# Mutating a minibinder against a Vibrio dehydrogenase

The target is 4-hydroxythreonine-4-phosphate dehydrogenase from Vibrio, possibly just one domain of it: MQPINRVIVTAGEPAGIGPDLAVALSQKEWPHQVVICADKSLIAERAQQLGISVELTDFDPQNFDSHTPGRLVILHEPLAVPAKAGVLDERNGQYVLNTLEKAAKGCMKGEFDAIVTGLCTKG

The starting design is a 69-residue minibinder: SEKEIEEYVSIIEKELAPKYGFKFALIVDGDIESTLEAAEEIIKETDDPVIKSAMKMIAEVSKDLLAQQ

The predicted pose of the binder on its target:
Amino acid sequence: MQPINRVIVTAGEPAGIGPDLAVALSQKEWPHQVVICADKSLIAERAQQLGISVELTDFDPQNFDSHTPGRLVILHEPLAVPAKAGVLDERNGQYVLNTLEKAAKGCMKGEFDAIVTGLCTKG
Amino acid sequence: SEKEIEEYVSIIEKELAPKYGFKFALIVDGDIESTLEAAEEIIKETDDPVIKSAMKMIAEVSKDLLAQQ
């Protein structure tokens, strides 16, 4: 039996496909905890646009429950302004860096075993 | 800016992950097809079961999203 590990995924550019990936991740069973570092309202709105029911819960480092399909654990990082898919808004320019910093700090504290960054074009 | 993001990602990969002992994976999120390709490449190359498991989940959901197009 594989031990339960905790993976944090940064959802990236709010206008991009990262929020779609996060919603899709919520719908499947995984052998580890999955935490999304993103704005909760952004993820909720994207789920609604996709027609998918997702229960969002706040990350609690003391909770070691397995991932449950239909639920998604969020480490919340707020947008400066609401975002629309496909529409960049430079008022959210710091958001992506803020999500990376928040997720990396959690890793540095030992709260996550892995970070998956979904932000960069191949570089 | 994109440059600042790339610099911080490099710091996570090269400095923070080795120092603090967590795993790091980078995926391309510009489009779903590129994300899938990146995940599949990492799956082929890594010996780390945590990284492999994380990339398999990204690849699986990327395939699902592509199938819905």
């Amino acid at each position: 039996m594989q031990p339960i590990n905790r993976v944090i995924v940064t959802a990236g550019e709010p206008a991009g496909i990262g929020p779609d990936l996060a919603v899709a991740l919520s719908q499947k069973e995984w052998p580890h905890q999955v935490v999304i570092c993103a704005d909760k309202s952004l993820i909720a709105e994207r789920a609604q646009q996709l027609g998918i029911s997702v229960e969002l819960t706040d990350f609690d480092p003391q909770n070691f429950d397995s991932h449950t399909p239909g639920r998604l654990v969020i480490l919340h990082e707020p947008l400066a302004v609401p975002a629309k898919a496909g529409v960049l808004d430079e008022r959210n320019g710091q958001y992506v860096l803020n999500t990376l910093e928040k997720a990396a700090k959690g890793c540095m504290k030992g709260e996550f075993d892995a970070i998956v960054t979904g932000l960069c074009t191949k570089g | 800016s994109e440059k600042e993001i790339e610099e911080y990602v490099s710091i996570i990969e090269k400095e923070l992950a080795p120092k603090y002992g967590f795993k790091f994976a980078l995926i391309v999120d510009g489009d779903i097809e590129s994300t899938l390709e990146a995940a599949e490449e990492i799956i082929k190359e890594t010996d780390d079961p945590v990284i492999k498991s994380a990339m398999k989940m990204i690849a699986e959901v990327s395939k699902d999203l592509l199938a819905q197009q």

The binder's strand pairs with the target strand around Ile115 and Thr117. Its first helix lies against the target's Leu97, Leu100, Ala104 and Met108, while its third covers a largely hydrophobic patch around the target's Leu25 and Trp30. Every structure and binding outcome here is a computational prediction, not a measurement.

## D31S

With D31S, would the binder hold the target more firmly? No, it is predicted to hold about as firmly as before. The binder's loop residue Asp31 only grazes the target's Ile17, and serine does the same. The starting design stays.

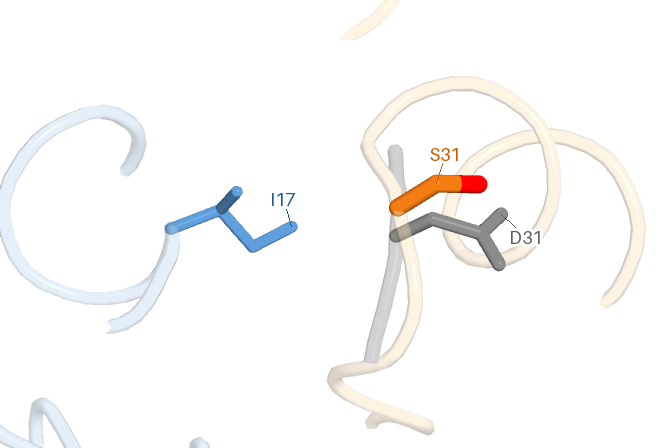
D31S beside the target's Ile17, with the old side chain gray, the new one orange and the target blue. These views use one predicted model apiece and draw its polar contacts as dashes; only those that persist from model to model count as bonds in the text.

## L26F

Weaker or stronger: the binder with L26F? Neither, in the prediction. On the binder's strand, Leu26 hardly reaches the target's Thr117, whereas the larger phenylalanine rests against it. The added contact brings no clear benefit, so leucine stays.

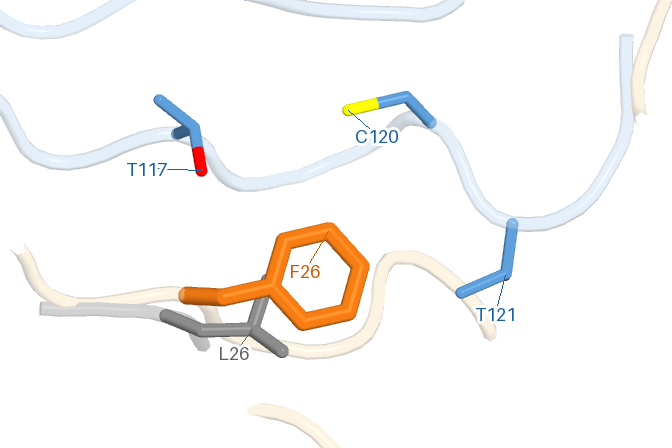
L26F with the target's Thr117, Cys120 and Thr121.

## D29I

In what direction, if any, does D29I move binding? Predicted binding stays put. The binder's loop residue Asp29 lies against the target's Ile17, Gly118 and Leu119. Isoleucine packs against Ile17, Leu21 and Gly118, and forms backbone hydrogen bonds with Leu119 and Thr121. Meanwhile, the binder's Ile27 loses the target's Val116, so gains and losses may cancel. The mutation is dropped.

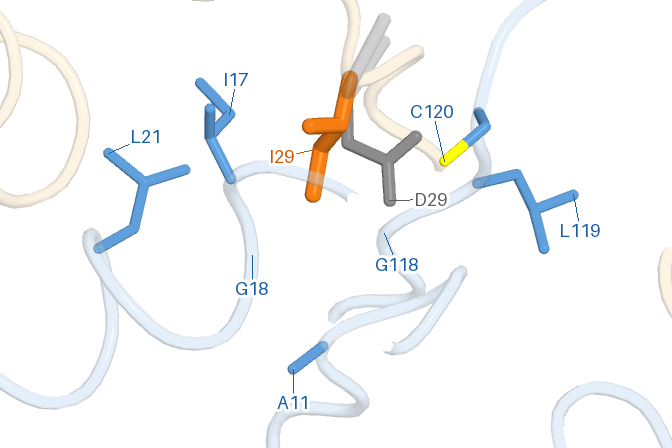
D29I among the target's Ile17, Leu21, Gly118 and Leu119.

## V28D

Relative to the starting design, is V28D expected to raise or lower binding? Raise it, most likely. Val28, on the binder's strand, only brushes the target's Thr121. Aspartate packs against that threonine and hydrogen-bonds to it, which valine's hydrocarbon side chain cannot do.

The binder's Glu6, Val9 and Leu26 also gain contacts with the target's Leu119, Thr117 and Gly118, respectively, although its Ile27 loses the target's Val116. A polar partner for Thr121 may help seat this whole stretch. This becomes the best design so far.

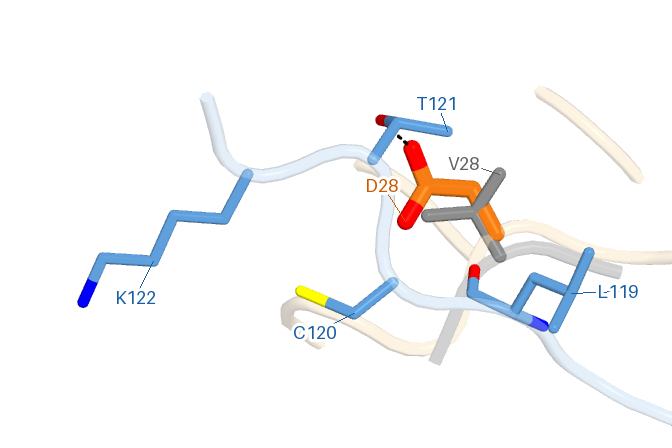
V28D with the target's Leu119, Cys120, Thr121 and Lys122.

## D31S on the V28D design

In the model, does D31S now tighten or loosen the complex? Neither, to any clear degree. Aspartate and serine at this binder loop position both still skim the target's Ile17, which suggests the charge matters little. Asp31 stays.

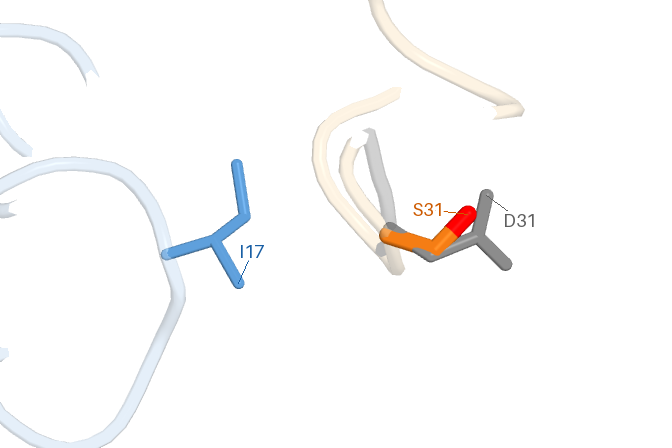
D31S next to the target's Ile17.

## I27Y

Would I27Y give the binder a firmer hold? No, the predicted hold is about the same. The binder's Ile27 makes backbone hydrogen bonds with the target's Thr117 and Leu119. Tyrosine keeps them, hydrogen-bonds to the backbone of the target's Thr10 and Ala11, and packs against Gly18, Leu21, Thr117 and Gly118.

Its neighbors shift, however: the binder's Leu26 and Asp28 lose packing, and its Asp29 trades hydrogen-bond partners. Making room for the ring may cost as much as the ring contributes. Ile27 stays.

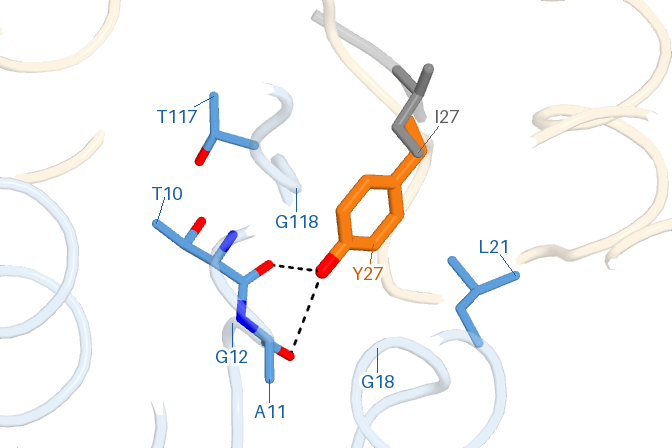
I27Y with the target's Thr10, Ala11, Gly18, Leu21, Thr117 and Gly118.

## Q68R

Is binding weaker or stronger with Q68R? Neither, by the computation. Gln68, near the end of the binder's third helix, has no lasting contact with the target. Arginine reaches the backbone of the target's Leu50, but a hydrogen bond from a flexible side chain competing with water may be worth little. It is not kept.

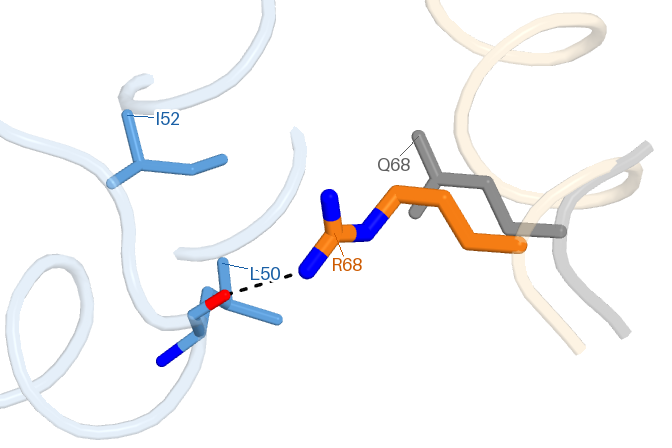
Q68R near the target's Leu50 and Ile52.

## A25L

Which way, if at all, does A25L move binding? Downward, in the prediction. Ala25, on the binder's strand, makes backbone hydrogen bonds with the target's Ile115 and Thr117. Leucine preserves these and adds packing against the target's Val116.

Yet the binder's Glu6, Val9 and Leu26 lose the very contacts that arrived with V28D. The bulkier side chain plausibly shifts how the binder sits. Alanine stays.

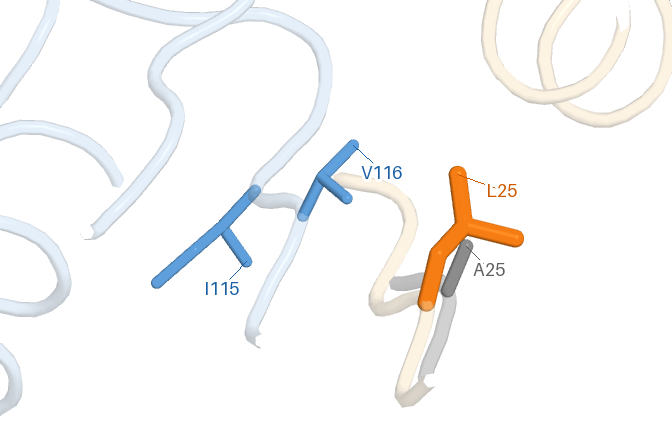
A25L beside the target's Ile115 and Val116.

## E6I

Against the best design so far, should E6I raise or lower binding? Neither; it is expected to leave binding about unchanged. Glu6, in the binder's first helix, leans on the target's Leu119, while isoleucine scarcely reaches it. A more hydrophobic side chain does not automatically pack better, and Glu6 stays.

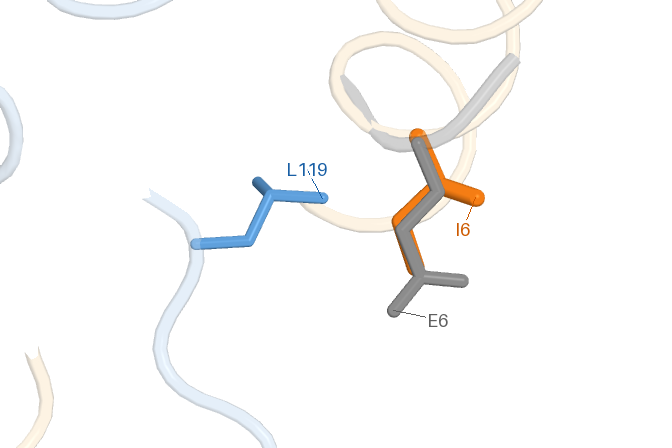
E6I with the target's Leu119.

## Y8L

Does Y8L tighten or loosen the modelled complex? Neither; it is about as tight as before. Tyr8, in the binder's first helix, spans the target's Leu97, Leu100, Glu101 and Ala104. Leucine retains only Leu97 and Leu100, and the binder's Glu4 picks up a contact with the target's Leu97. Covering those leucines may be the main job here. The mutation is set aside.

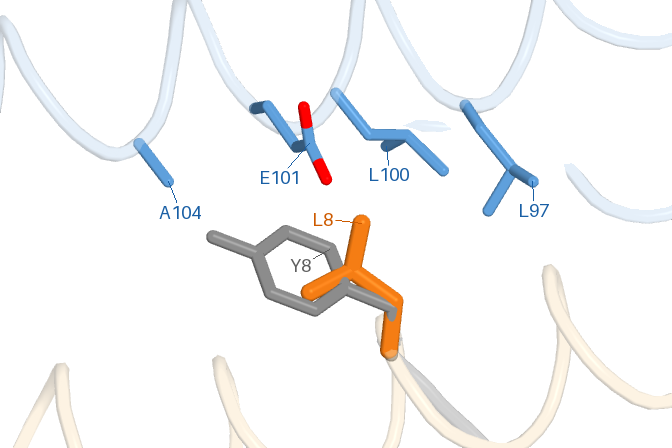
Y8L facing the target's Leu97, Leu100, Glu101 and Ala104.

## G30S

With G30S, would the binder grip the target more firmly? Yes, the predicted grip is firmer. The contacts do not explain why: glycine and serine at this binder loop position both just graze the target's Leu119 and Cys120. Serine allows fewer backbone conformations and might steady the loop, but that is conjecture. G30S joins V28D in the best design so far.

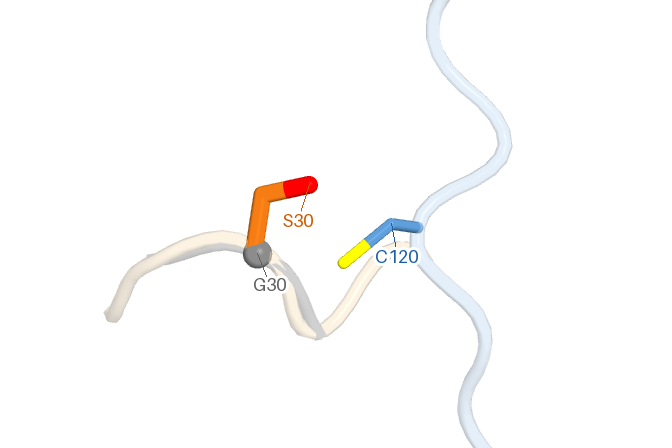
G30S beside the target's Cys120.

## Q68R on the V28D and G30S design

Weaker or stronger: this updated binder with Q68R? Neither, according to the model. Arginine at the binder's helix end again hydrogen-bonds to the backbone of the target's Leu50, where glutamine has no stable partner. This time the binder's Met57 also loses the target's Leu25. Gln68 stays.

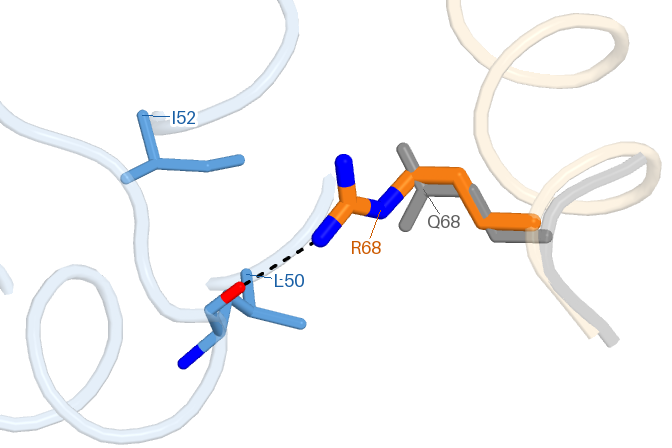
Q68R with the target's Leu50 and Ile52.

## E2A

In what direction, if any, does E2A shift binding? Predicted binding stays level. Glu2, in the binder's first helix, hydrogen-bonds to the target's Thr121 in the starting design, but by now only brushes Cys120. Alanine makes no lasting contact, and there seems to be little to lose. The mutation is not carried forward.

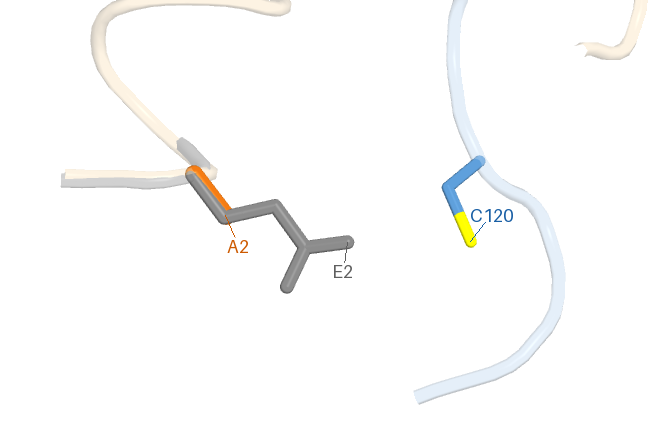
E2A near the target's Cys120.

## T35W

Compared with the best design so far, is T35W expected to raise or lower binding? Lower it, most likely. Thr35, in the binder's second helix, rests on the target's Leu21. Tryptophan reaches Ile17 as well, and the binder's Val61 gains the target's Leu21.

In exchange, the binder's Ile32, Val9 and Ile12 lose the target's Ile17, Thr117 and Leu100, respectively. The large ring appears to crowd out existing packing, and Thr35 stays.

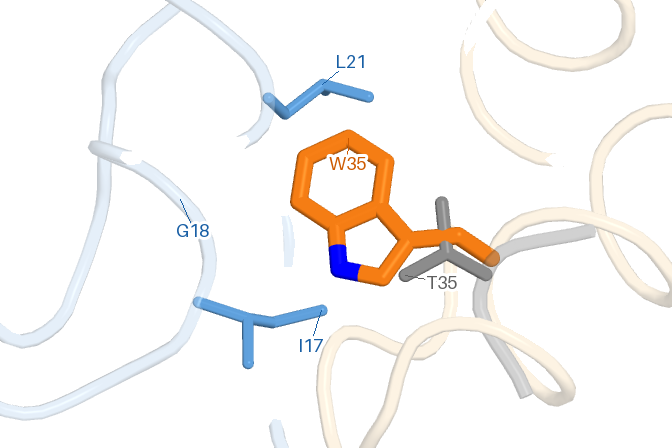
T35W with the target's Ile17, Gly18 and Leu21.

## M57A

In the model, does M57A tighten or loosen the complex? It loosens it. From the binder's third helix, Met57 reaches among the target's Leu25, Trp30, His32 and Val34. Alanine touches only Trp30, probably leaving a hollow that the long, flexible methionine fills.

Nearby contacts rearrange, and farther away the binder's Val9 and Asp29 lose their packing and backbone bond, respectively, with the target's Leu119. Met57 stays.

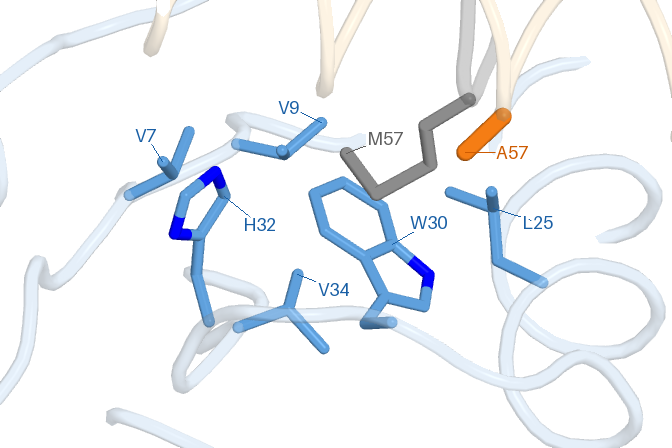
M57A among the target's Leu25, Trp30, His32 and Val34.

## M57D

Would M57D make the binder hold on more firmly? No, it is predicted to hold less firmly. Like alanine, aspartate keeps only the target's Trp30 from methionine's partners, and the same contacts with the target's Leu119 disappear. A charge is poorly suited to these greasy surroundings, but since alanine also does worse, lost hydrophobic packing is the likely shared cause. The mutation is dropped.

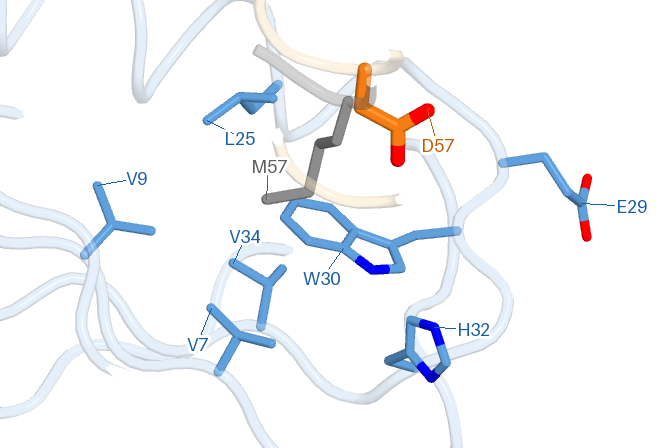
M57D with the target's Leu25, Glu29, Trp30, His32 and Val34.

## A25P

Weaker or stronger: the binder with A25P? Far weaker, in the prediction. The backbone hydrogen bonds from the binder's Ala25 to the target's Ile115 and Thr117 vanish, and proline merely skims Ile115 and Val116. Proline lacks a backbone amide hydrogen and fits poorly within a strand, so it probably disrupts the pairing.

The binder's Val9 and Ile12 also lose packing, though its Ile58 gains the target's Val116. Ala25 stays.

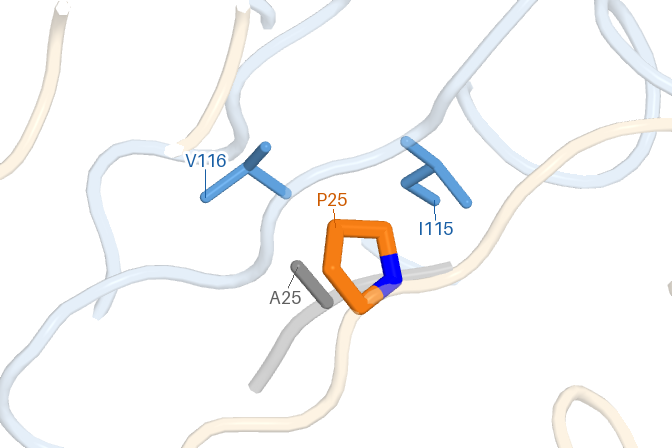
A25P beside the target's Ile115 and Val116.

## The final design: V28D and G30S

The best design overall carries V28D and G30S: SEKEIEEYVSIIEKELAPKYGFKFALIDDSDIESTLEAAEEIIKETDDPVIKSAMKMIAEVSKDLLAQQ

It is predicted to bind far better than the starting design, and its interface is modelled with confidence.

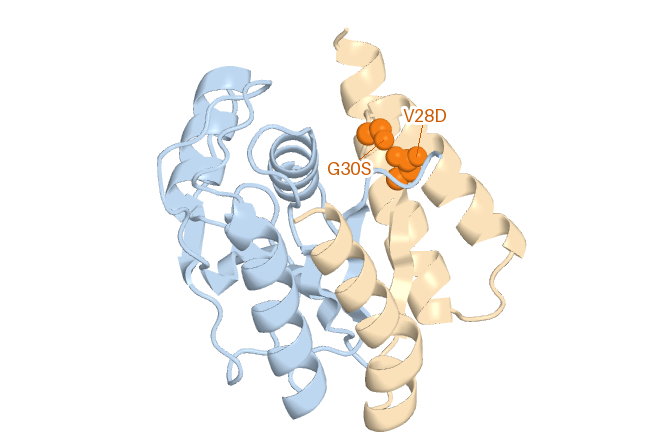
The final complex, with the target pale blue, the binder pale orange and the side chains changed by V28D and G30S as orange spheres.

## What this target wants from a binder

The predictions favor a paired strand flanked by hydrophobic helix faces. The binder's Lys23, Ala25, Ile27 and Asp29 make backbone hydrogen bonds along the target from Asp113 to Leu119. Binder position 25 seems to need a small residue with a free backbone amide.

On one flank, the binder's Ile5, Tyr8, Val9, Ile12, Leu16 and Tyr20 cover the target helix from Val96 to Met108, with leucine also tolerated at position 8. On the other, the models favor a long hydrophobic side chain at binder position 57, among the target's Leu25, Trp30, His32 and Val34. The binder's Val61 and Leu65 extend that packing, and its Glu60 and Asp64 form salt bridges with the target's Lys28.

Where the binder's strand turns into a loop, the predictions favor the small polar residues Asp28 and Ser30. The reasons are less certain, since neither is among the final model's steady contacts.

The changes they disfavor are proline or leucine at binder position 25, a bulky ring at 35, and a short side chain, charged or not, at 57. Extra contacts alone do not promise better predicted binding, so weigh each against what the rest of the interface gives up.